Client: My target is a Ref family protein from Endozoicomonas, possibly just one domain of it. The site is a patch of helices and loops, and my starting design is a minibinder of 81 residues.

Target: MKRQQYKNLAASIGCLACEKMNMPGTPAQLHHPRAGQGMAQRASDYDVIPLCREHHQGSVLSVHMTPVEFKFLFGTEQQLSDETRQRVADLKQQSIGGSYD

Starting design: QSSSSSPSAEELRIIRSILKRFLDRELSPLPGHDRKLERKFRNKIKEILESLESEDAETVKEKINRLFSEQQREFRRLRRQ

Structure prediction before any mutation:
Amino acid sequence: MKRQQYKNLAASIGCLACEKMNMPGTPAQLHHPRAGQGMAQRASDYDVIPLCREHHQGSVLSVHMTPVEFKFLFGTEQQLSDETRQRVADLKQQSIGGSYD
Amino acid sequence: QSSSSSPSAEELRIIRSILKRFLDRELSPLPGHDRKLERKFRNKIKEILESLESEDAETVKEKINRLFSEQQREFRRLRRQ
């Protein structure tokens, strides 16, 4: 799967944190886990996690501002990245299973 | 059975941090004339705090997630008015 297609599908999931709160469909930004900064940015695009602005960078409960509280409620960045990969694979399988045209 | 135990001391500290942040950041900016809604959420926080030693960490997480989602639903309702 190409990098941009992966990112588009990941963003289409919506905020994973809101989904775990039973509030699905919240528009998401793509969070790059800390290890994906700098020259490795393109290689880390398969590690992105879809999070709304509040859960990405908000002051109350976000991966950036309150990482300990965020991890407690929603899981580690590794867990969320793995969940995102599974959801993207499922979405791609749905589109492939319907048609190759 | 390991999930049947009460939260650890570290988990209690994290839980209290989350609830304090919710109280200070989410409830304080609600419209000033909606004191019934603020009191409702303060009571829900009190109930969670009172149950910390009798409930496992996963149950407490579910209650906290429900607290946040209910607040977001009420905020969206107020925005439509």
């Amino acid at each position: 799967m190409k990098r941009q297609q992966y990112k588009n599908l990941a963003a289409s999931i919506g905020c994973l944190a809101c989904e775990k709160m039973n509030m699905p469909g919240t528009p998401a930004q793509l969070h790059h886990p800390r290890a994906g900064q700098g020259m490795a940015q393109r290689a880390s695009d398969y590690d992105v996690i879809p999070l709304c602005r509040e859960h990405h960078q908000g002051s109350v409960l976000s991966v950036h501002m309150t990482p300990v509280e965020f991890k407690f409620l929603f899981g580690t960045e590794q867990q969320l990245s793995d969940e995102t990969r599974q959801r993207v694979a499922d979405l791609k399988q749905q589109s492939i299973g319907g048609s190759y045209d | 059975q390991s999930s049947s135990s009460s939260p650890s001391a570290e988990e209690l500290r994290i839980i209290r941090s989350i609830l304090k942040r919710f109280l200070d950041r989410e409830l304080s900016p609600l419209p000033g004339h909606d004191r019934k809604l603020e009191r409702k959420f303060r009571n829900k926080i009190k109930e969670i705090l009172e149950s910390l030693e009798s409930e496992d960490a996963e149950t407490v997480k579910e209650k906290i997630n429900r607290l946040f989602s209910e607040q977001q639903r009420e905020f969206r309702r107020l925005r439509r008015q």

How do they meet?

Consultant: The structures and binding effects here are computed, so take them as plausible guesses rather than measurements. Binder helix 1 lays I14, I15 and I18 around target F72, while its R21 hydrogen bonds to the backbone of target S59 and V60. Binder helix 3 runs from target F72 and L73 across to M21 and M23. Each variant is compared with the working design, the best so far.

Client: What does K61->W/S69->F do?

Consultant: Predicted binding is greatly reduced. On helix 3, binder K61 hydrogen bonds to the backbone of target F72 and rests against F72 and L73; tryptophan keeps only L73. The new phenylalanine reaches target C18, but helix 1 loses contacts with target V68, F72 and L73. Either edit could be responsible.

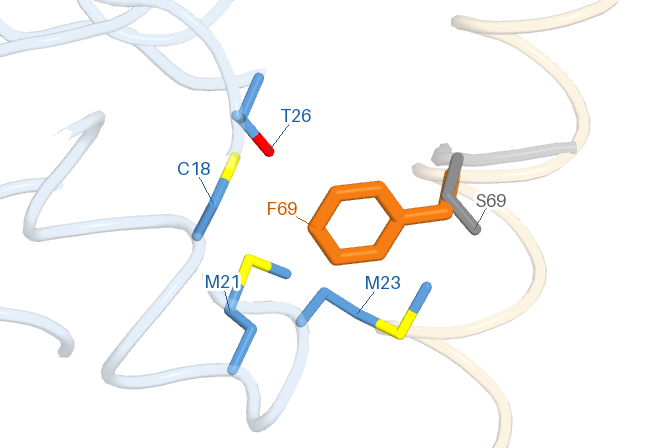
Binder S69->F near target C18, M21, M23 and T26, with the old binder overlaid on the new pose, the old side chain gray, the new one orange and target residues blue. The close-ups each come from a single predicted structure, whose polar contacts are dashed; the description keeps to bonds found in a majority of the models.

Client: And E11->K/I18->A/E26->D, all on helix 1?

Consultant: This reduces predicted binding, and the binder sits differently. Binder positions 11 and 26 let go of target F72 and V60, respectively. Alanine at 18 still meets target E69, F72 and L73, though it probably fills that space less well than isoleucine.

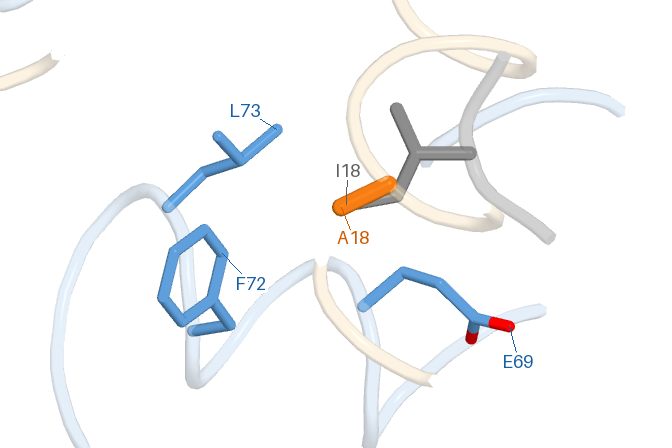
Binder I18->A beside target E69, F72 and L73.

Client: How about K61->P/F68->H?

Consultant: Predicted binding is sharply reduced, with no reliable placement of the binder. Proline cannot make the lysine's hydrogen bond and tends to disrupt helices. Histidine is more polar than binder F68 and may suit its greasy neighbors, target M21, V60 and L61, less well.

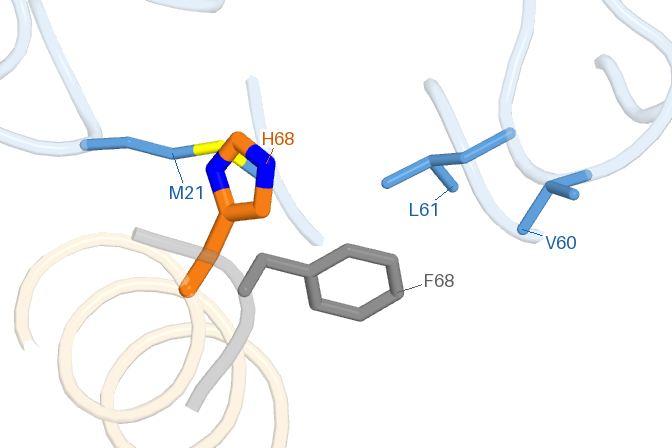
Binder F68->H, overlaid on the earlier pose, with target M21, V60 and L61.

Client: What happens with F22->W/R25->E/S69->A?

Consultant: There is a large reduction in predicted binding, which the contacts do little to explain. Binder position 22 has no steady target contact either way, 25 still touches target V60, and 69 still touches target M21 and M23. The visible loss is binder R21's hydrogen bond to the target V60 backbone.

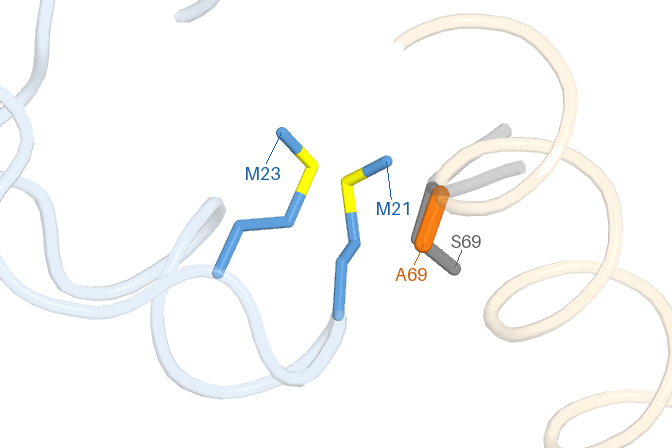
Binder S69->A next to target M21 and M23.

Client: What about F22->M/K61->A?

Consultant: Predicted binding is much reduced. Alanine at 61 still touches target F72 but gives up the backbone hydrogen bond and target L73. Binder position 22 stays off the target, so losing the long lysine is a plausible cause, although replacing F22 could disturb the binder's own fold.

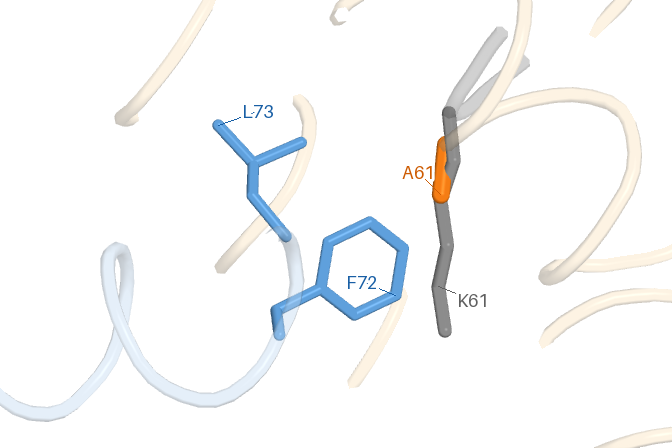
Binder K61->A with target F72 and L73.

Client: How does E11->A/F68->M/Q72->W fare?

Consultant: Its predicted binding is reduced. Binder Q72 touches only target M23, whereas tryptophan adds C18, M21, E54 and H55. Methionine at 68 trades target V60 for L73 and F74, and alanine at 11 keeps target F72. Binder R21 loses its bond to the target V60 backbone. Touching more of the target need not mean fitting it better.

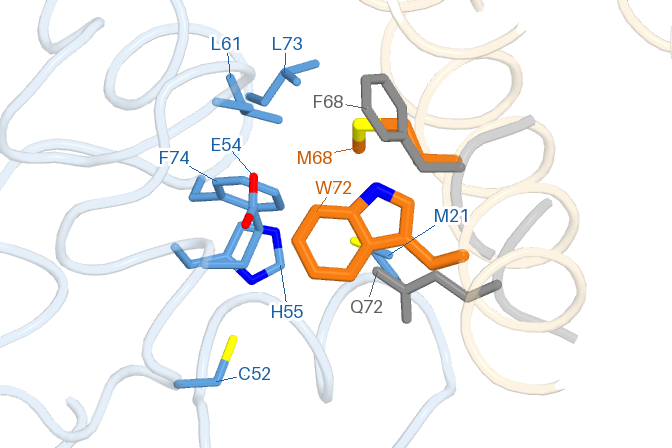
Binder F68->M/Q72->W among target M21, E54, H55, L61, L73 and F74.

Client: And R21->L/K61->M?

Consultant: That pair strongly reduces predicted binding and leaves the pose uncertain. Both original side chains donate hydrogen bonds to the target backbone, at S59 and V60 for the arginine and F72 for the lysine. Neither replacement side chain can, which may leave the binder poorly anchored.

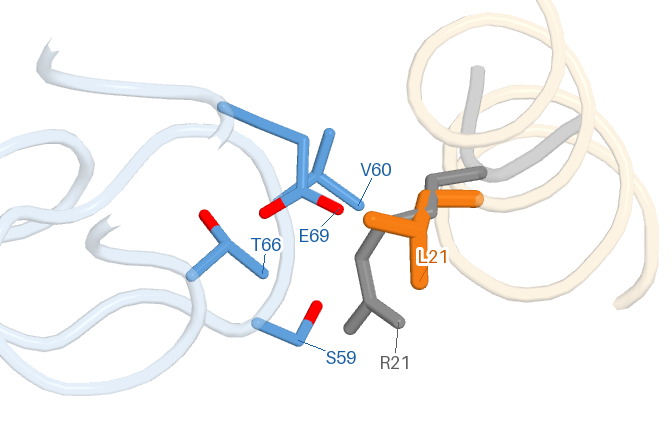
Binder R21->L near target S59, V60, T66 and E69.

Client: What comes of E11->Q/K61->L?

Consultant: Predicted binding is greatly reduced, and no dependable pose emerges. Binder E11 and K61 both lie against target F72 in the working design. Leucine is greasy enough for that ring but lacks lysine's hydrogen bonding tip, which I suspect matters here.

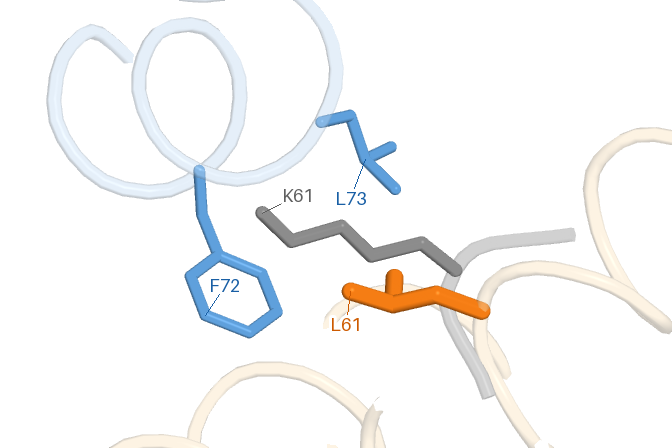
Binder K61->L beside target F72 and L73.

Client: What about R25->E/K61->N/R73->N?

Consultant: The reduction in predicted binding is large, and the binder's position is unresolved. The edits remove positive side chains that meet target V60, F72 and N22, respectively. Asparagine can donate hydrogen bonds, but may be too short to reach the target backbone as binder K61 and R73 do.

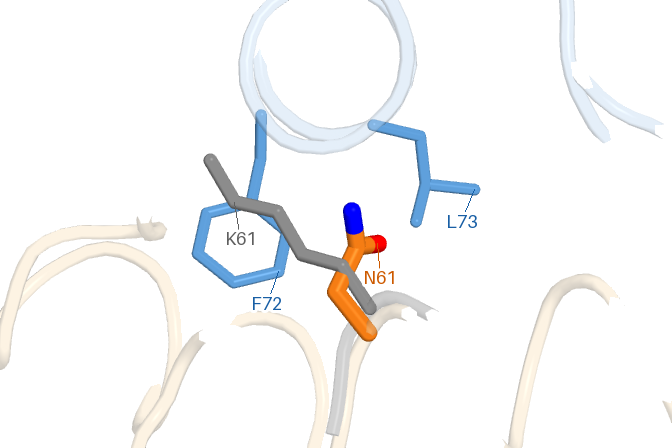
Binder K61->N, overlaid on the earlier pose, with target F72 and L73.

Client: And E26->D/R73->D/R76->Q?

Consultant: Predicted binding is heavily reduced, without a trustworthy pose to inspect. In the working design, binder R73 bonds to the target N22 backbone and lies on M23, which binder R76 just grazes. Aspartate cannot donate that bond, though the other edits may contribute too.

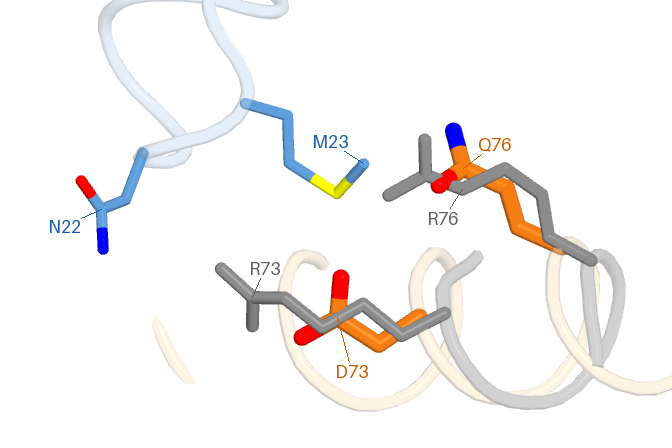
Binder R73->D/R76->Q by target N22 and M23.

Client: What does S17->T/F68->L/R76->D give?

Consultant: It gives reduced predicted binding. Threonine at 17 loses serine's hydrogen bond to target E69, the smaller leucine at 68 keeps target M21 but not V60 or L61, and aspartate at 76 makes no steady contact. Binder R21 exchanges its backbone bonds for a salt bridge with target E69, apparently too little compensation.

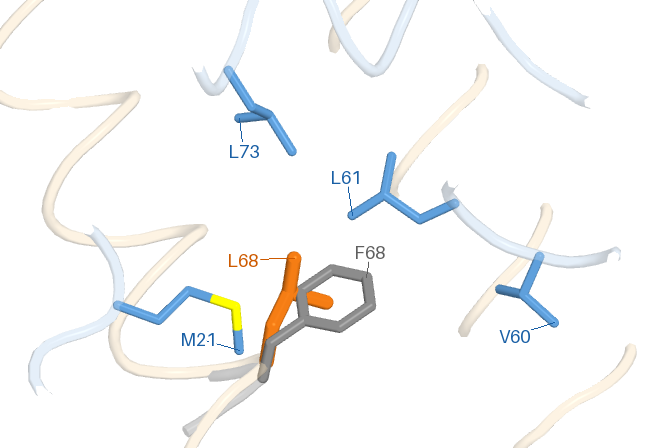
Binder F68->L with target M21, V60, L61 and L73.

Client: How about R25->S/N65->L?

Consultant: Predicted binding is improved, and this variant becomes the working design. On helix 3, binder N65 touches target M21, whereas leucine lies against target L73 and F74. Serine at 25 keeps the contact with target V60. Matching a nonpolar side chain to a nonpolar patch is the likely benefit, but the edits are not tested separately.

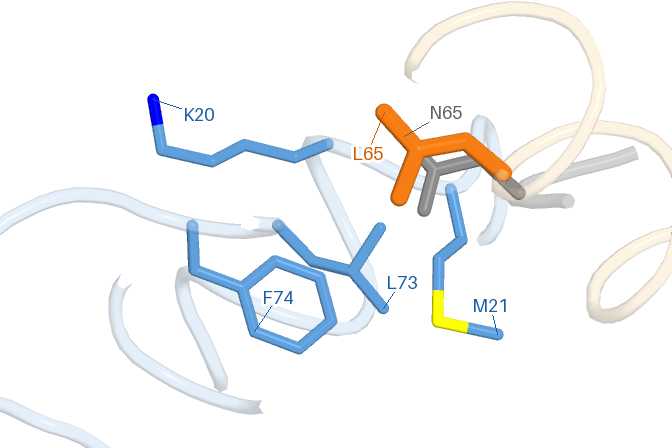
Binder N65->L among target K20, M21, L73 and F74.

Client: And S4->N/L12->R/S69->G?

Consultant: This improves predicted binding, so all three edits join the working design. The contacts offer no clear reason. Binder positions 4, in a loop, and 12, on helix 1, have no steady target contact before or after. Glycine at 69 only brushes target M21 and M23, where serine rests on M21, and binder I18 loses target F72.

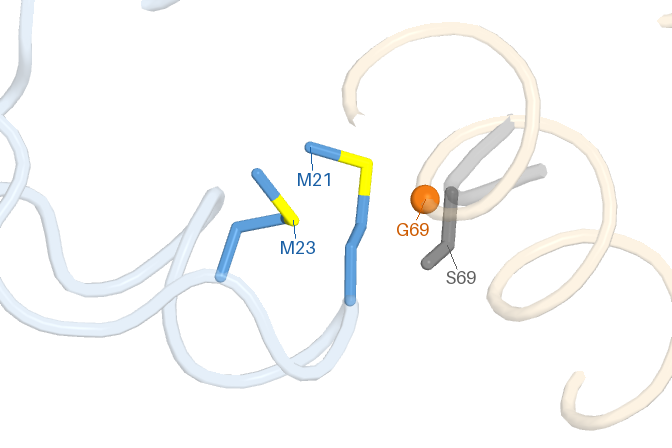
Binder S69->G near target M21 and M23.

Client: What happens with E11->D/I14->Y/R73->D?

Consultant: Predicted binding is sharply reduced. Binder I14 spans target V68, E69 and F72, but tyrosine meets only F72. Aspartate at 11 loses target F72, and aspartate at 73 loses the bond to the target N22 backbone. Binder S17 also parts from target E69, suggesting that helix 1 sits less snugly.

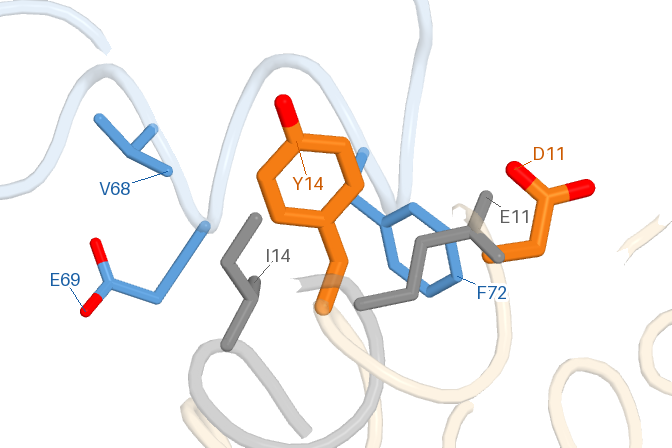
Binder E11->D/I14->Y beside target V68, E69 and F72.

Client: What about E26->A/R35->G?

Consultant: Predicted binding is essentially unchanged, so the working design stays. Alanine removes binder E26's negative charge from near target E54, and position 35, on helix 2, is off the interface. That repulsion may be minor, or glycine's helix-loosening tendency may offset the relief.

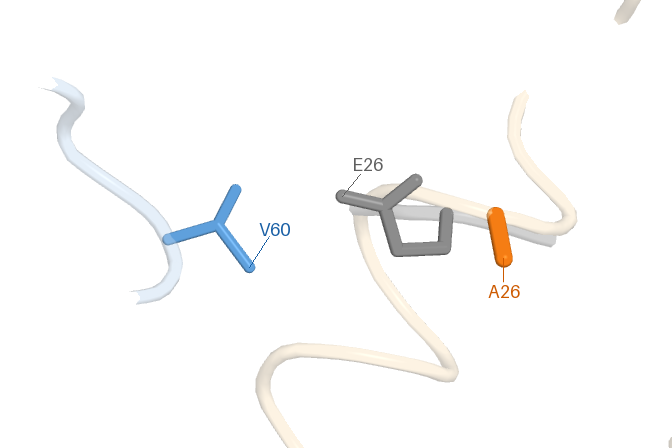
Binder E26->A with target V60.

Client: How does I15->F/R21->F/K61->R fare?

Consultant: It greatly reduces predicted binding. Phenylalanine at 15 keeps target F72, but at 21 it forfeits the hydrogen bond to the target S59 backbone. Arginine at 61 bonds to the backbone of target L73 instead of F72 and brings its charge near the similarly positive target K20. Keeping the charge may not be enough there.

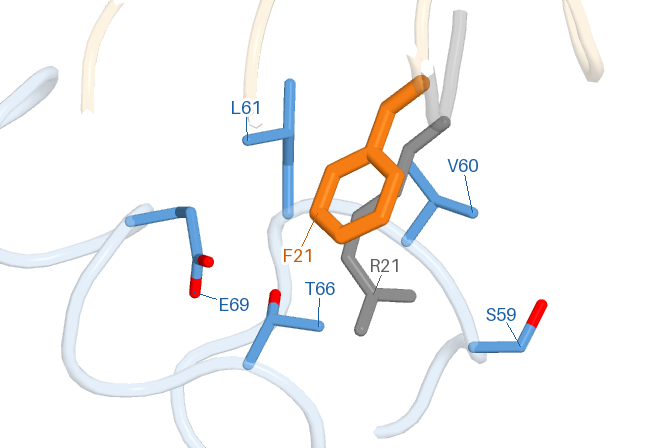
Binder R21->F near target S59, V60, L61, T66 and E69.

Client: And E11->M/I15->M/R21->M?

Consultant: Predicted binding is reduced. The methionines at 11 and 15 keep target F72. The one at binder position 21 lies on target V60 and T66 as arginine does, but cannot bond to the S59 backbone, a plausible cost. Binder I14 and S17 also stop nestling against target E69.

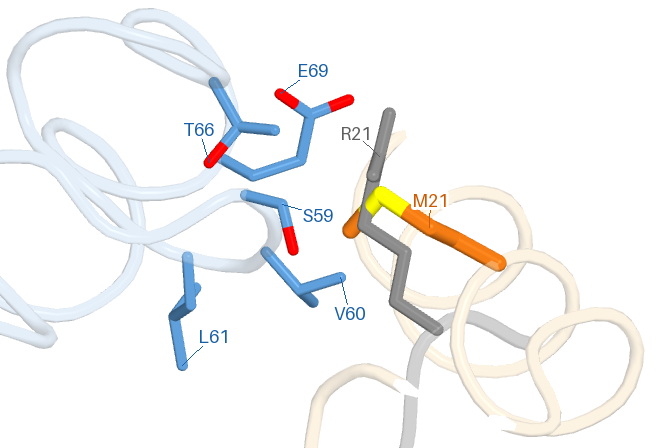
Binder R21->M beside target S59, V60, L61, T66 and E69.

Client: What does R21->Q/I64->V do?

Consultant: The result is reduced predicted binding. Glutamine keeps target V60 but loses T66 and the S59 backbone bond, perhaps for lack of reach. Valine at 64 still meets target L73, with less hydrocarbon to offer it.

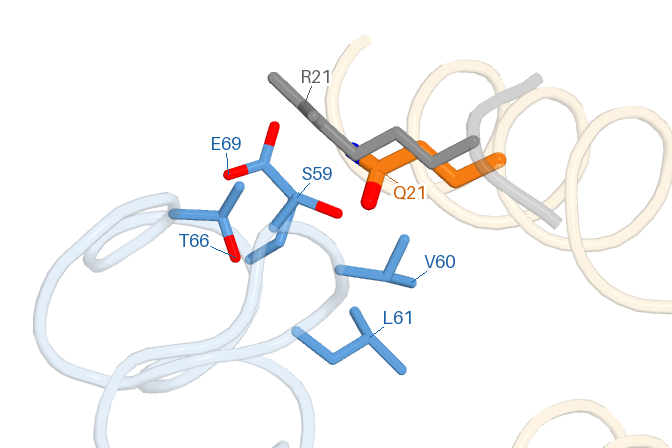
Binder R21->Q with target S59, V60, L61, T66 and E69.

Client: How about I15->E/I18->L?

Consultant: Predicted binding is strongly reduced. Both positions keep their partners, but glutamate puts a charge against target F72, and leucine presents a different shape to target E69 and L73. Either might shift helix 1, since binder I14 loses target F72 and binder S17 loses its bond to target E69.

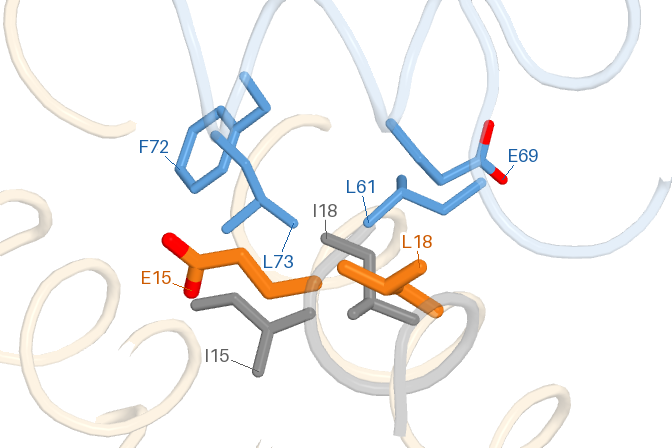
Binder I15->E/I18->L among target L61, E69, F72 and L73.

Client: Which design is best overall?

Consultant: The one carrying S4->N/L12->R/R25->S/N65->L/S69->G. Its predicted binding is improved over the start, and its interface is modelled with confidence.

Final design: QSSNSSPSAEERRIIRSILKRFLDSELSPLPGHDRKLERKFRNKIKEILESLESEDAETVKEKILRLFGEQQREFRRLRRQ

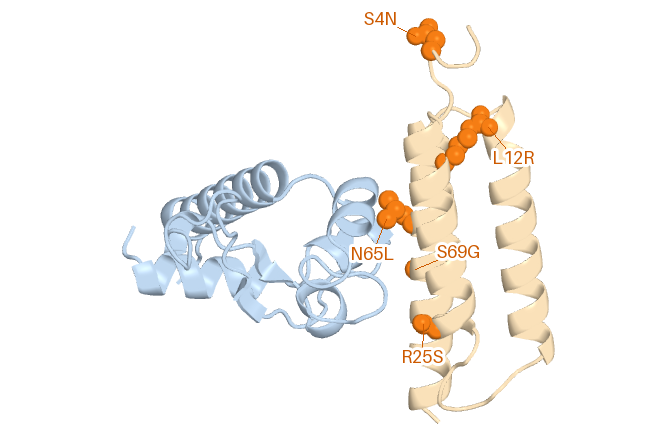
The final complex, with the target pale blue, the binder pale orange and side chains that differ from the start as orange spheres.

Client: So what does this target want from a binder?

Consultant: The predictions favor nonpolar cover for target F72, L73 and F74, supplied by binder I14, I15 and I18 on helix 1 and I64 and L65 on helix 3. Binder F68 extends that surface to target M21 and L61, while position 69 can be as small as glycine.

Around this core, they favor long hydrogen bond donors that reach the target backbone: binder R21 to target S59, binder K61 to target F72, and binder R73 to target N22. Binder S17 adds a bond to target E69. Every variant replacing one of these has reduced predicted binding, though always alongside other edits, so each individual role is an inference.

The predictions argue against trading those donors for greasy or shorter side chains, putting a negative charge at binder position 15, shrinking binder I18 or F68, and adding bulky rings merely to touch more of the target.